Antibody Fv edits against a tail fiber protein

Target, a tail fiber protein or one domain of it (residues unprefixed): MIERENVNVMVELGDRVKVDNPVDLQLKLNQLGQRLVDRLPTGYNVKLVRDGQFSFLLGIISQRGIVEQQFGIQWNPVSKFVTWAGVL

Starting Fv (heavy chain H:, light chain L:, each numbered sequentially): VH: QVQLQQSGDDLVKPGASVKLSCKASGYTFSDSPMDWIKQRPGQGLEWIGRIYPFFGEPYYNEIFKGKATLTVDISSSTAYIQLSSLSSEDSAVYFCARNFFGDRKLQYWGQGTSVTVSS VL: DIQMTQSPASLSASVGETVTITCRTSGDIGKYLAWYQQKQGKSPQLLVYNAKNLADGVPSRFSGSGSVTQYTLKISSLQPEDFGNYYCQHYTFLSSTFGGGTKVEIK

Co-folded model of the target and the binder:
């Protein structure tokens, strides 16, 4: 079970990602995913699904394959920051 | 504004295949996943799978792998389900539904397509 | 995968009564639960999402509650248009699972 404190840290890290060139968006979000995995308990994984040109879904998956948390992620082409589209 | 218009009902023979369509309007088709749901007469809802139209990537309920194939045509804003090797167990209403994650509250369903597999 | 057990399978109630439908899950699904109403011959309609949030246009007599592995839909002061079938749904970005359904009939 993912602790509430770990969720808050993950959201904060996501809110600070700036991507100047949309060509790099997939790479930058993959790097965010790896940083999140590094902060999770052993056996947890992160899966990223791109569901639009600037939108992604991110899920935190337990070692038993249960989706414990999922987030919408959106890149804003004006501000150039990645933002959470909502905690799902 | 959002509408999901499904293809007409089908009567098919055992062993045949059928392809059902779901035409979307009122939103950007490539930005939302599309779910398919089966409902046999007098029975509950059974999730078949989901497709993310942007890359055409499907995810299936394990029991429908090999039975159902999900595809999209972005240019026509249409999602498809193909059902193969039909049997009486496949006689059902099939719904498409626009699925959304996050805090968005809108979820839309098509009217359903009835498939009847003759004996 | 998550198993969903919805109860009761059916219930009878009079207009004006309050009814409760329960959905139990085999694991902690957090807030990722929705409730739907389906009238005979019609498509399902979303009532509640994220366990507790009322969908737009849904009357306030509907409410969702619960967490972890037990979730409840409450219908206060039942109206004639509320009779029909109700389903819970666990959803994730990878998959979905529906409960077995509850038929709410007029007594």
């Amino acid at each position: 079970m993912i602790e509430r404190e770990n969720v808050n840290v993950m959201v904060e890290l996501g809110d600070r990602v700036k991507v100047d060139n949309p060509v790099d968006l997939q790479l930058k979000l993959n790097q965010l995913g790896q940083r999140l995995v590094d902060r999770l308990p052993t056996g947890y994984n992160v899966k990223l699904v791109r569901d639009g040109q600037f939108s992604f879904l991110l899920g935190i998956i337990s070692q038993r394959g249960i989706v414990e948390q999922q987030f919408g992620i959106q890149w804003n082409p004006v501000s150039k920051f990645v933002t959470w589209a909502g905690v799902l | 504004q959002v509408q999901l218009q499904q293809s007409g009902d089908d009567l098919v023979k055992p062993g045949a295949s059928v392809k059902l369509s779901c035409k979307a309007s009122g939103y950007t088709f490539s930005d939302s996943p599309m779910d398919w749901i089966k409902q046999r007469p007098g029975q509950g809802l059974e999730w078949i799978g989901r497709i993310y139209p942007f890359f055409g990537e499907p995810y299936y309920n394990e029991i429908f792998k090999g039975k159902a194939t999900l595809t999209v045509d972005i240019s026509s804003s249409t999602a498809y389900i193909q059902l193969s090797s039909l049997s009486s167990e496949d006689s059902a209403v099939y719904f498409c539904a626009r699925n959304f994650f996050g805090d968005r509250k809108l979820q839309y369903w098509g009217q359903g397509t009835s498939v009847t597999v003759s004996s | 995968d998550i198993q969903m057990t919805q109860s009761p399978a059916s219930l009878s109630a009079s207009v004006g009564e309050t009814v409760t439908i329960t959905c139990r899950t085999s694991g902690d699904i957090g807030k990722y639960l929705a409730w739907y109403q389906q009238k005979q011959g019609k498509s399902p309609q979303l009532l509640v999402y994220n366990a507790k949030n009322l969908a737009d246009g849904v009357p306030s007599r509907f409410s969702g509650s619960g967490s972890v592995t037990q979730y409840t839909l409450k219908i206060s002061s039942l109206q004639p248009e509320d009779f029909g079938n109700y389903y819970c749904q666990h959803y994730t970005f990878l998959s979905s699972t529906f409960g077995g359904g509850t038929k709410v009939e007029i007594k």

All structures were predicted, and every binding outcome was computed from them rather than measured.

(1) H:p.Phe101Trp + L:p.Tyr32Val + L:p.Leu94Gln ranked worse than the starting design, which remained the template. In the template, H:Phe101 (CDR-H3) packed against target Leu57 and Leu88, and L:Leu94 (CDR-L3) against Lys47. L:Tyr32 (CDR-L1) covered Gln69, Gln70 and Leu88, hydrogen-bonding to the last two backbones. The variant could not be placed reliably, leaving the cause unresolved.

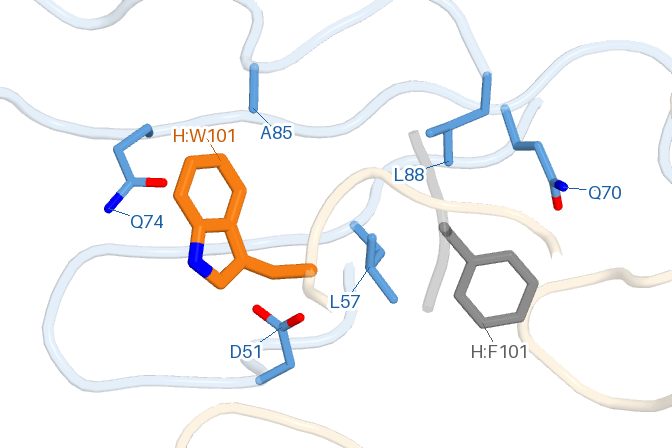
H:p.Phe101Trp on the template's pose near Leu57 and Leu88, with the old side chain gray, the new orange and target residues blue. Throughout, dashed lines are the polar contacts of just the one model drawn; only those that persist from model to model count as bonds in the text.

(2) H:p.Phe101Glu + L:p.Tyr91Arg + L:p.Thr92Ile was predicted to be harmful. In CDR-L3, L:Tyr91 had grazed Gln70 and L:Thr92 had rested on Val67. No dependable pose emerged. A carboxylate probably suited the leucines beside H:101 poorly, although that edit was not isolated.

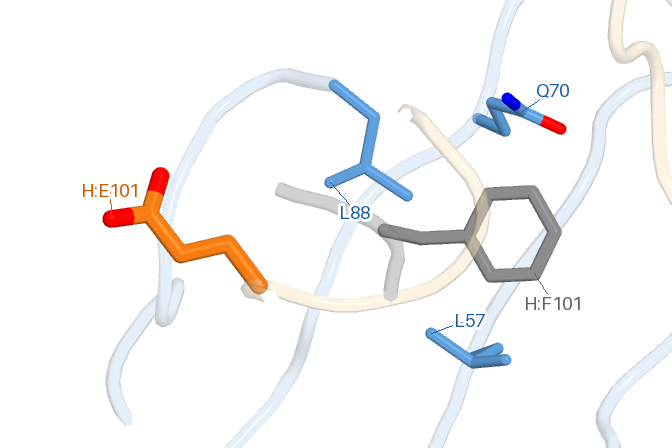
H:p.Phe101Glu on the template's pose, with Leu57, Gln70 and Leu88.

(3) H:p.Phe54Tyr + L:p.Phe93Leu ranked better and became the template. H:Tyr54 (CDR-H2) preserved the ring's contacts with Arg50, Gly52 and Gln53. L:Leu93 (CDR-L3) kept Val49, Leu57, Gly59, Val67 and a backbone hydrogen bond to Gln70, while exchanging Lys47 for Leu58. Elsewhere, H:Asp31 gained packing on Gly52 and a hydrogen bond to the Gln53 backbone, and H:Glu57 formed a salt bridge with Lys47. Light-chain hydrogen bonds to Leu88 disappeared. The smaller leucine may have fitted the hydrophobic strand surface better, but neither edit could be credited separately.

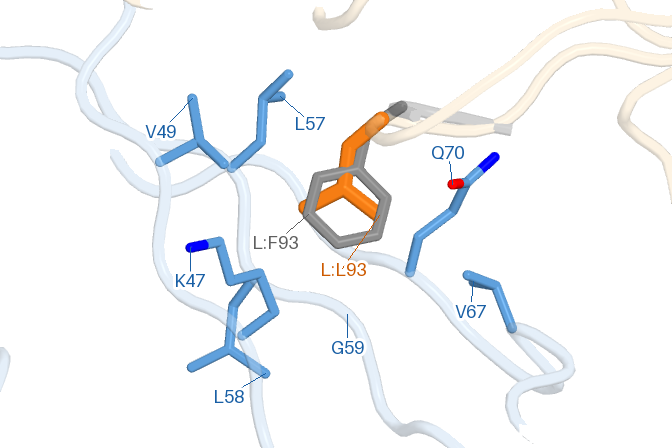
L:p.Phe93Leu with Lys47, Val49, Leu57, Leu58, Gly59, Val67 and Gln70.

(4) With L:p.Asp28Leu + L:p.Leu93Trp, predicted binding was far weaker. L:Asp28 (CDR-L1) had contacted Met1, and L:Leu93 had occupied the patch around Leu57. The binding mode became uncertain. Tryptophan may have been too bulky for a site that had accommodated phenylalanine and leucine.

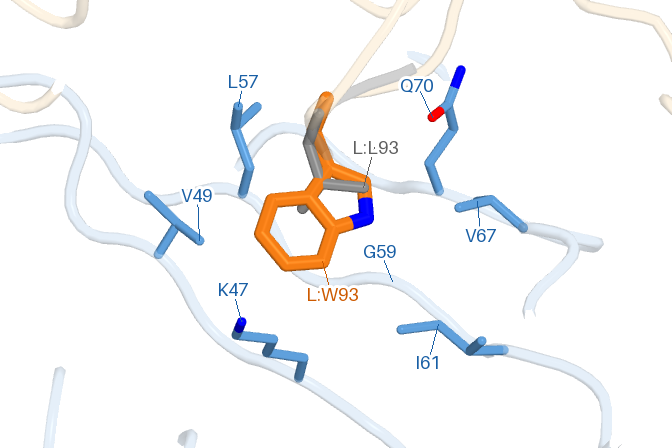
L:p.Leu93Trp with Val49, Leu57, Gly59, Ile61 and Val67.

(5) L:p.Leu93Tyr + L:p.Leu94Gly ranked far worse and gave no reliable complex. Tyrosine may have brought an unsatisfied hydroxyl into the nonpolar patch, while glycine removed the side chain lying against Lys47 and Val67 and could have loosened CDR-L3.

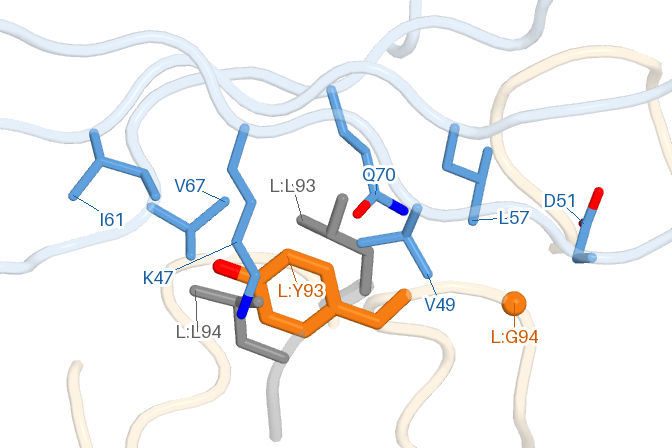
L:p.Leu93Tyr + L:p.Leu94Gly with Lys47, Val49, Leu57, Val67 and Gln70.

(6) H:p.Arg104Lys + L:p.Tyr91Ala was predicted to be harmless but no improvement, so the template stayed. H:Arg104 (CDR-H3) had formed a salt bridge with Asp51, whereas lysine found no lasting partner. The L:91 backbone hydrogen bond to Gln70 faded to marginal contact, and H:Phe101 left Gln70. L:Tyr32 regained its bond to the Leu88 backbone. The lost interactions appeared dispensable or compensated.

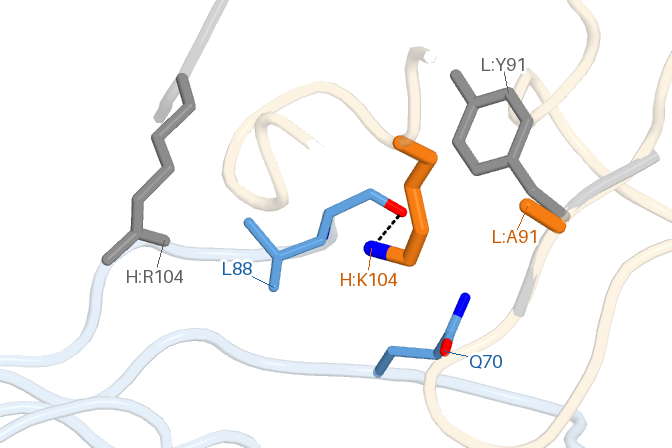
H:p.Arg104Lys + L:p.Tyr91Ala with Gln70 and Leu88, the old binder overlaid on the new pose.

(7) Predicted binding was weaker with H:p.Tyr59Val + L:p.Tyr32Asn + L:p.Leu93Ile. H:Tyr59 (CDR-H2) had packed on Lys47, which the shorter valine no longer held. L:Asn32 hydrogen-bonded to Gln70 but lost Leu88. L:Ile93 kept most of leucine's contacts, trading Gly59 for Lys47, and H:Tyr54 lost Gly52. Reduced aromatic coverage and isoleucine's β-branch were both plausible causes.

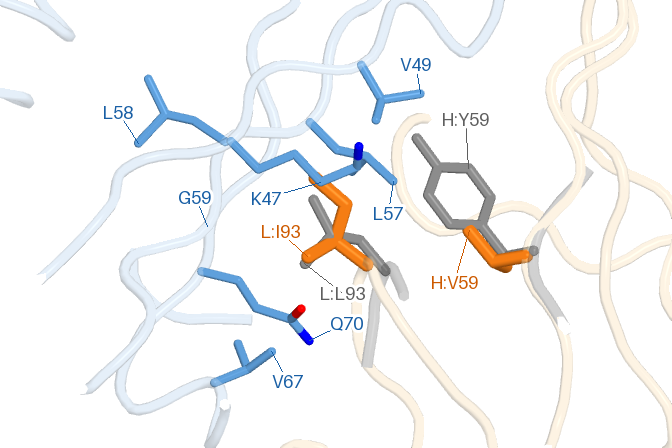
L:p.Leu93Ile + H:p.Tyr59Val with Lys47, Val49, Leu57, Gly59 and Val67.

(8) H:p.Tyr54Pro + L:p.Leu94Gln was predicted to be very harmful, and the pose was unresolved. Proline removed the ring covering Arg50, Gly52 and Gln53 and may have distorted CDR-H2. Glutamine put a polar group where leucine had met Lys47 and Val67.

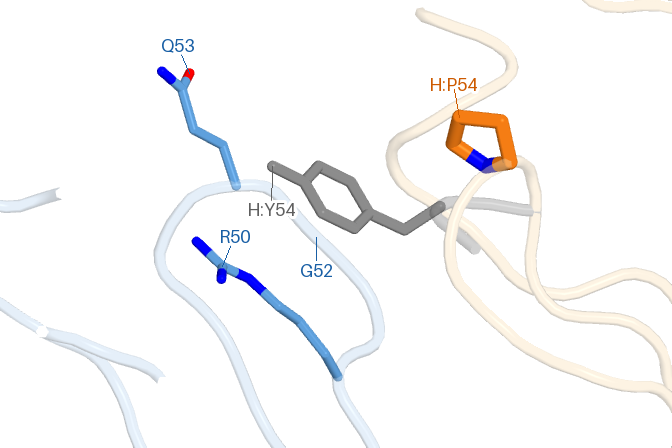
H:p.Tyr54Pro on the template's pose, with Arg50, Gly52 and Gln53.

(9) H:p.Tyr54Ser alone ranked far worse, with no trustworthy placement. Serine retained a hydroxyl but lacked the ring that had spanned Arg50, Gly52 and Gln53. Since phenylalanine had made the same contacts, aromatic packing was probably what this site required.

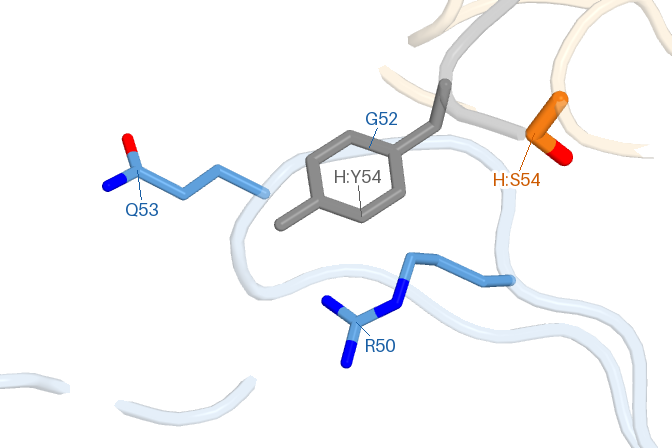
H:p.Tyr54Ser with Arg50, Gly52 and Gln53.

(10) For H:p.Asp31His + H:p.Glu57Tyr + L:p.Leu94Glu, predicted binding was much weaker. The edits replaced the CDR-H1 aspartate bonded to the Gln53 backbone, the CDR-H2 glutamate paired with Lys47, and the leucine against Lys47 and Val67. No convincing pose was obtained, and the new acid at L:94 evidently did not offset these changes.

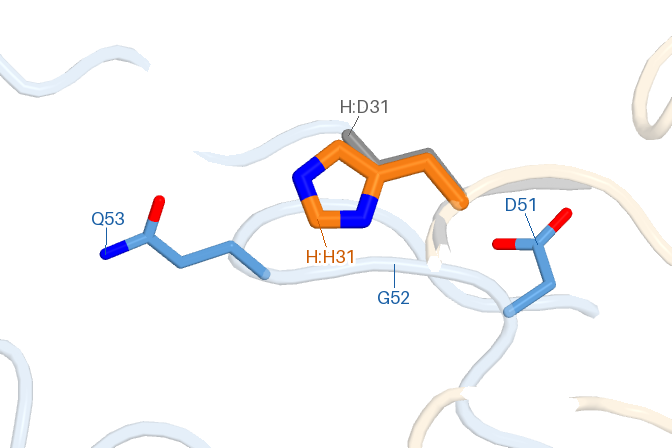
H:p.Asp31His on the template's pose, with Asp51, Gly52 and Gln53.

(11) H:p.Asp103Phe was predicted to be helpful and was carried forward. The CDR-H3 aspartate had made no persistent target contact, whereas phenylalanine packed against Ser55, Gly72, Ile73, Gln74 and Ala85. The small strand residues Gly72 and Ala85 probably left room for a ring, allowing it to bury previously unused surface.

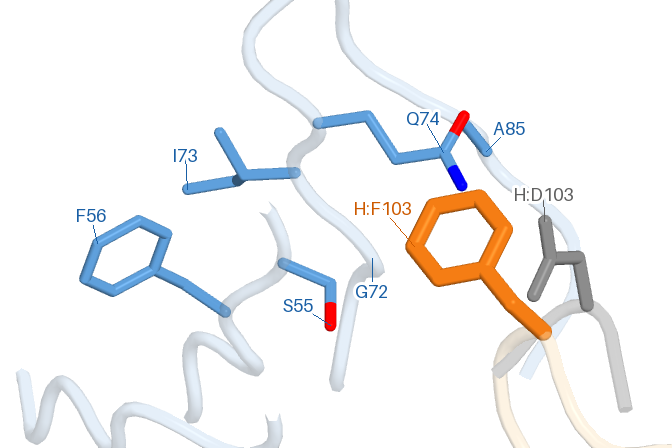
H:p.Asp103Phe with Ser55, Gly72, Ile73, Gln74 and Ala85.

(12) H:p.Glu57Tyr + L:p.Leu93Met ranked far worse and yielded no dependable structure of the complex. As in variant 10, the charge that had paired with Lys47 was removed, suggesting that this salt bridge mattered. Flexible methionine may also have filled the Leu57 patch less well than leucine.

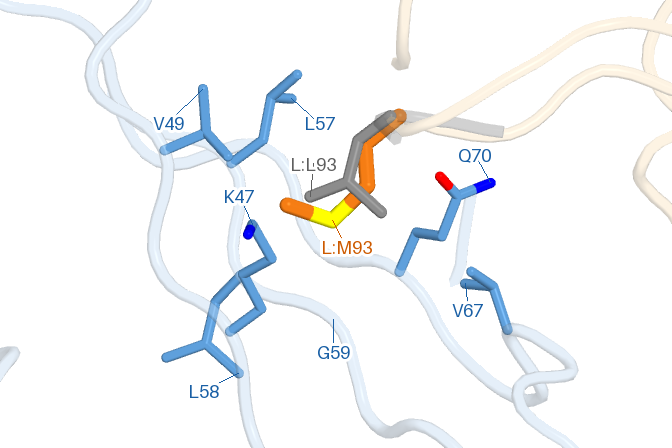
L:p.Leu93Met with Val49, Leu57, Leu58, Gly59 and Val67.

(13) With H:p.Gly102Leu + L:p.Gly30Arg + L:p.Tyr32Phe, predicted binding was stronger, and this variant became the template. H:Gly102 (CDR-H3) had only brushed Leu57, Val87 and Leu88, but leucine packed on Gln70 and Phe71. L:Arg30 (CDR-L1), replacing a glycine without stable contacts, reached Met1 and Gln69 and hydrogen-bonded to the Ile2 and Glu68 backbones. L:Phe32 lay against Gln70 and Val87, giving up Gln69, Leu88 and tyrosine's hydrogen bond. H:Phe101 also lost Leu88, and H:Phe103 lost Ile73. The added contacts presumably outweighed these losses, though individual contributions were not separated.

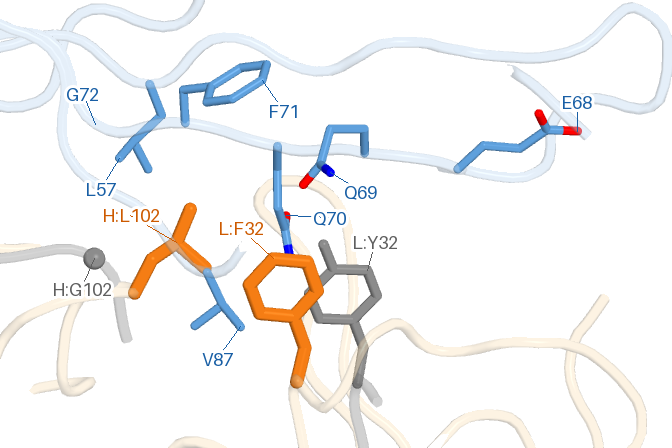
L:p.Tyr32Phe + H:p.Gly102Leu with Gln69, Gln70, Phe71 and Val87.

(14) H:p.Phe55Asn + H:p.Phe101Arg + L:p.Lys31Gly ranked worse. H:Arg101 gave up packing on Leu57 for a salt bridge with Asp51. H:Asn55 (CDR-H2) made only slight contact with Arg50, where phenylalanine had packed. L:31 (CDR-L1) had no consistent contact before or after. H:Asp31 lost its Gln53 bond and L:Arg30 lost Gln69. The new ion pair apparently could not make up for the losses.

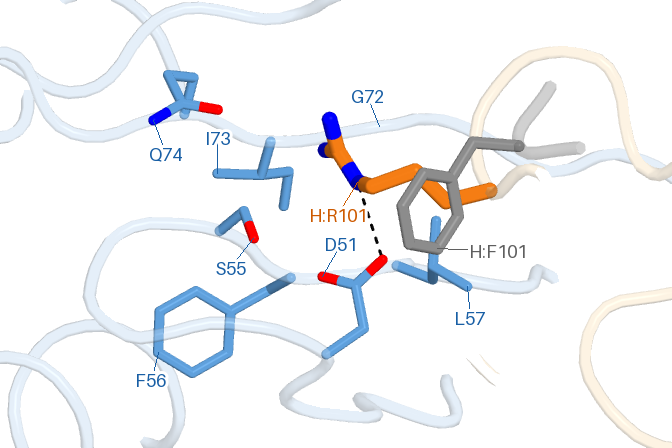
H:p.Phe101Arg with Asp51, Ser55, Leu57 and Gln74.

(15) H:p.Ser32Tyr + H:p.Phe101Arg was predicted to be harmful. H:32 (CDR-H1) only grazed Asp51 with either side chain. Arginine again abandoned Leu57, this time merely brushing Ser55 and Gln74 without a salt bridge. H:Asp31 lost packing on Gly52, and L:Arg30 lost Gln69. Removal of the ring from Leu57 was a likely shared cause in both H:Arg101 variants.

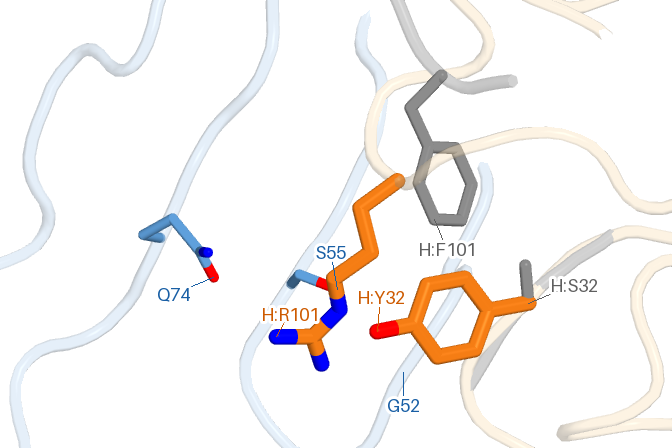
H:p.Phe101Arg + H:p.Ser32Tyr with Gly52, Ser55 and Gln74, the old binder overlaid on the new pose.

Variant 13 was the best overall, ranking far better than the start with a confidently predicted interface. It carried H:p.Phe54Tyr + H:p.Gly102Leu + H:p.Asp103Phe + L:p.Gly30Arg + L:p.Tyr32Phe + L:p.Phe93Leu.

Final sequence: VH: QVQLQQSGDDLVKPGASVKLSCKASGYTFSDSPMDWIKQRPGQGLEWIGRIYPYFGEPYYNEIFKGKATLTVDISSSTAYIQLSSLSSEDSAVYFCARNFFLFRKLQYWGQGTSVTVSS VL: DIQMTQSPASLSASVGETVTITCRTSGDIRKFLAWYQQKQGKSPQLLVYNAKNLADGVPSRFSGSGSVTQYTLKISSLQPEDFGNYYCQHYTLLSSTFGGGTKVEIK

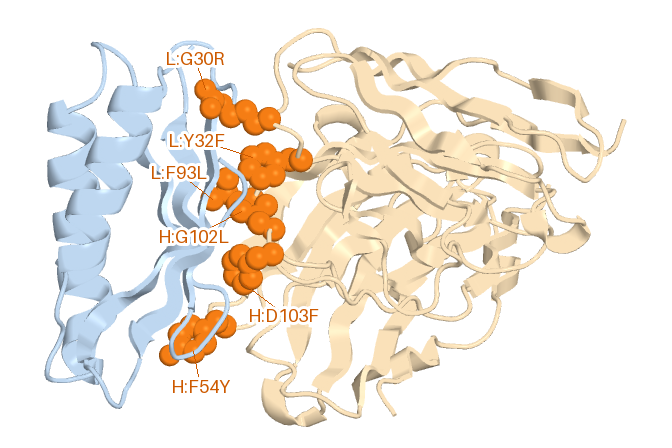
The final complex, with the target pale blue, the binder pale orange and side chains differing from the start as orange spheres.

The predictions favored hydrophobic coverage of the target's strands: leucine at L:93 against Leu57, Leu58, Gly59 and Val67, phenylalanine at H:101 on Leu57, and phenylalanine at H:103 over Gly72 and Ala85. Leucines at H:102 and L:94 and phenylalanine at L:32 extended this coverage to Gln70, Phe71, Lys47 and Val87. In CDR-H2, aromatic rings at H:52, H:54, H:55 and H:59 covered the stretch from Lys47 to Gln53. The favored polar partners were H:Glu57 for Lys47, H:Asp31 for the Gln53 backbone, and L:Arg30 for the Ile2 and Glu68 backbones.

The predictions argued against losing the H:54 ring or the H:57 acid, placing a charge or tryptophan at H:101, shrinking L:32, and putting glycine or polar residues at L:94. Tryptophan, tyrosine, methionine and isoleucine at L:93 also appeared only in lower-ranked variants. Only H:p.Tyr54Ser and H:p.Asp103Phe were tested alone, so the other preferences remained inferences from combined edits and modelled contacts.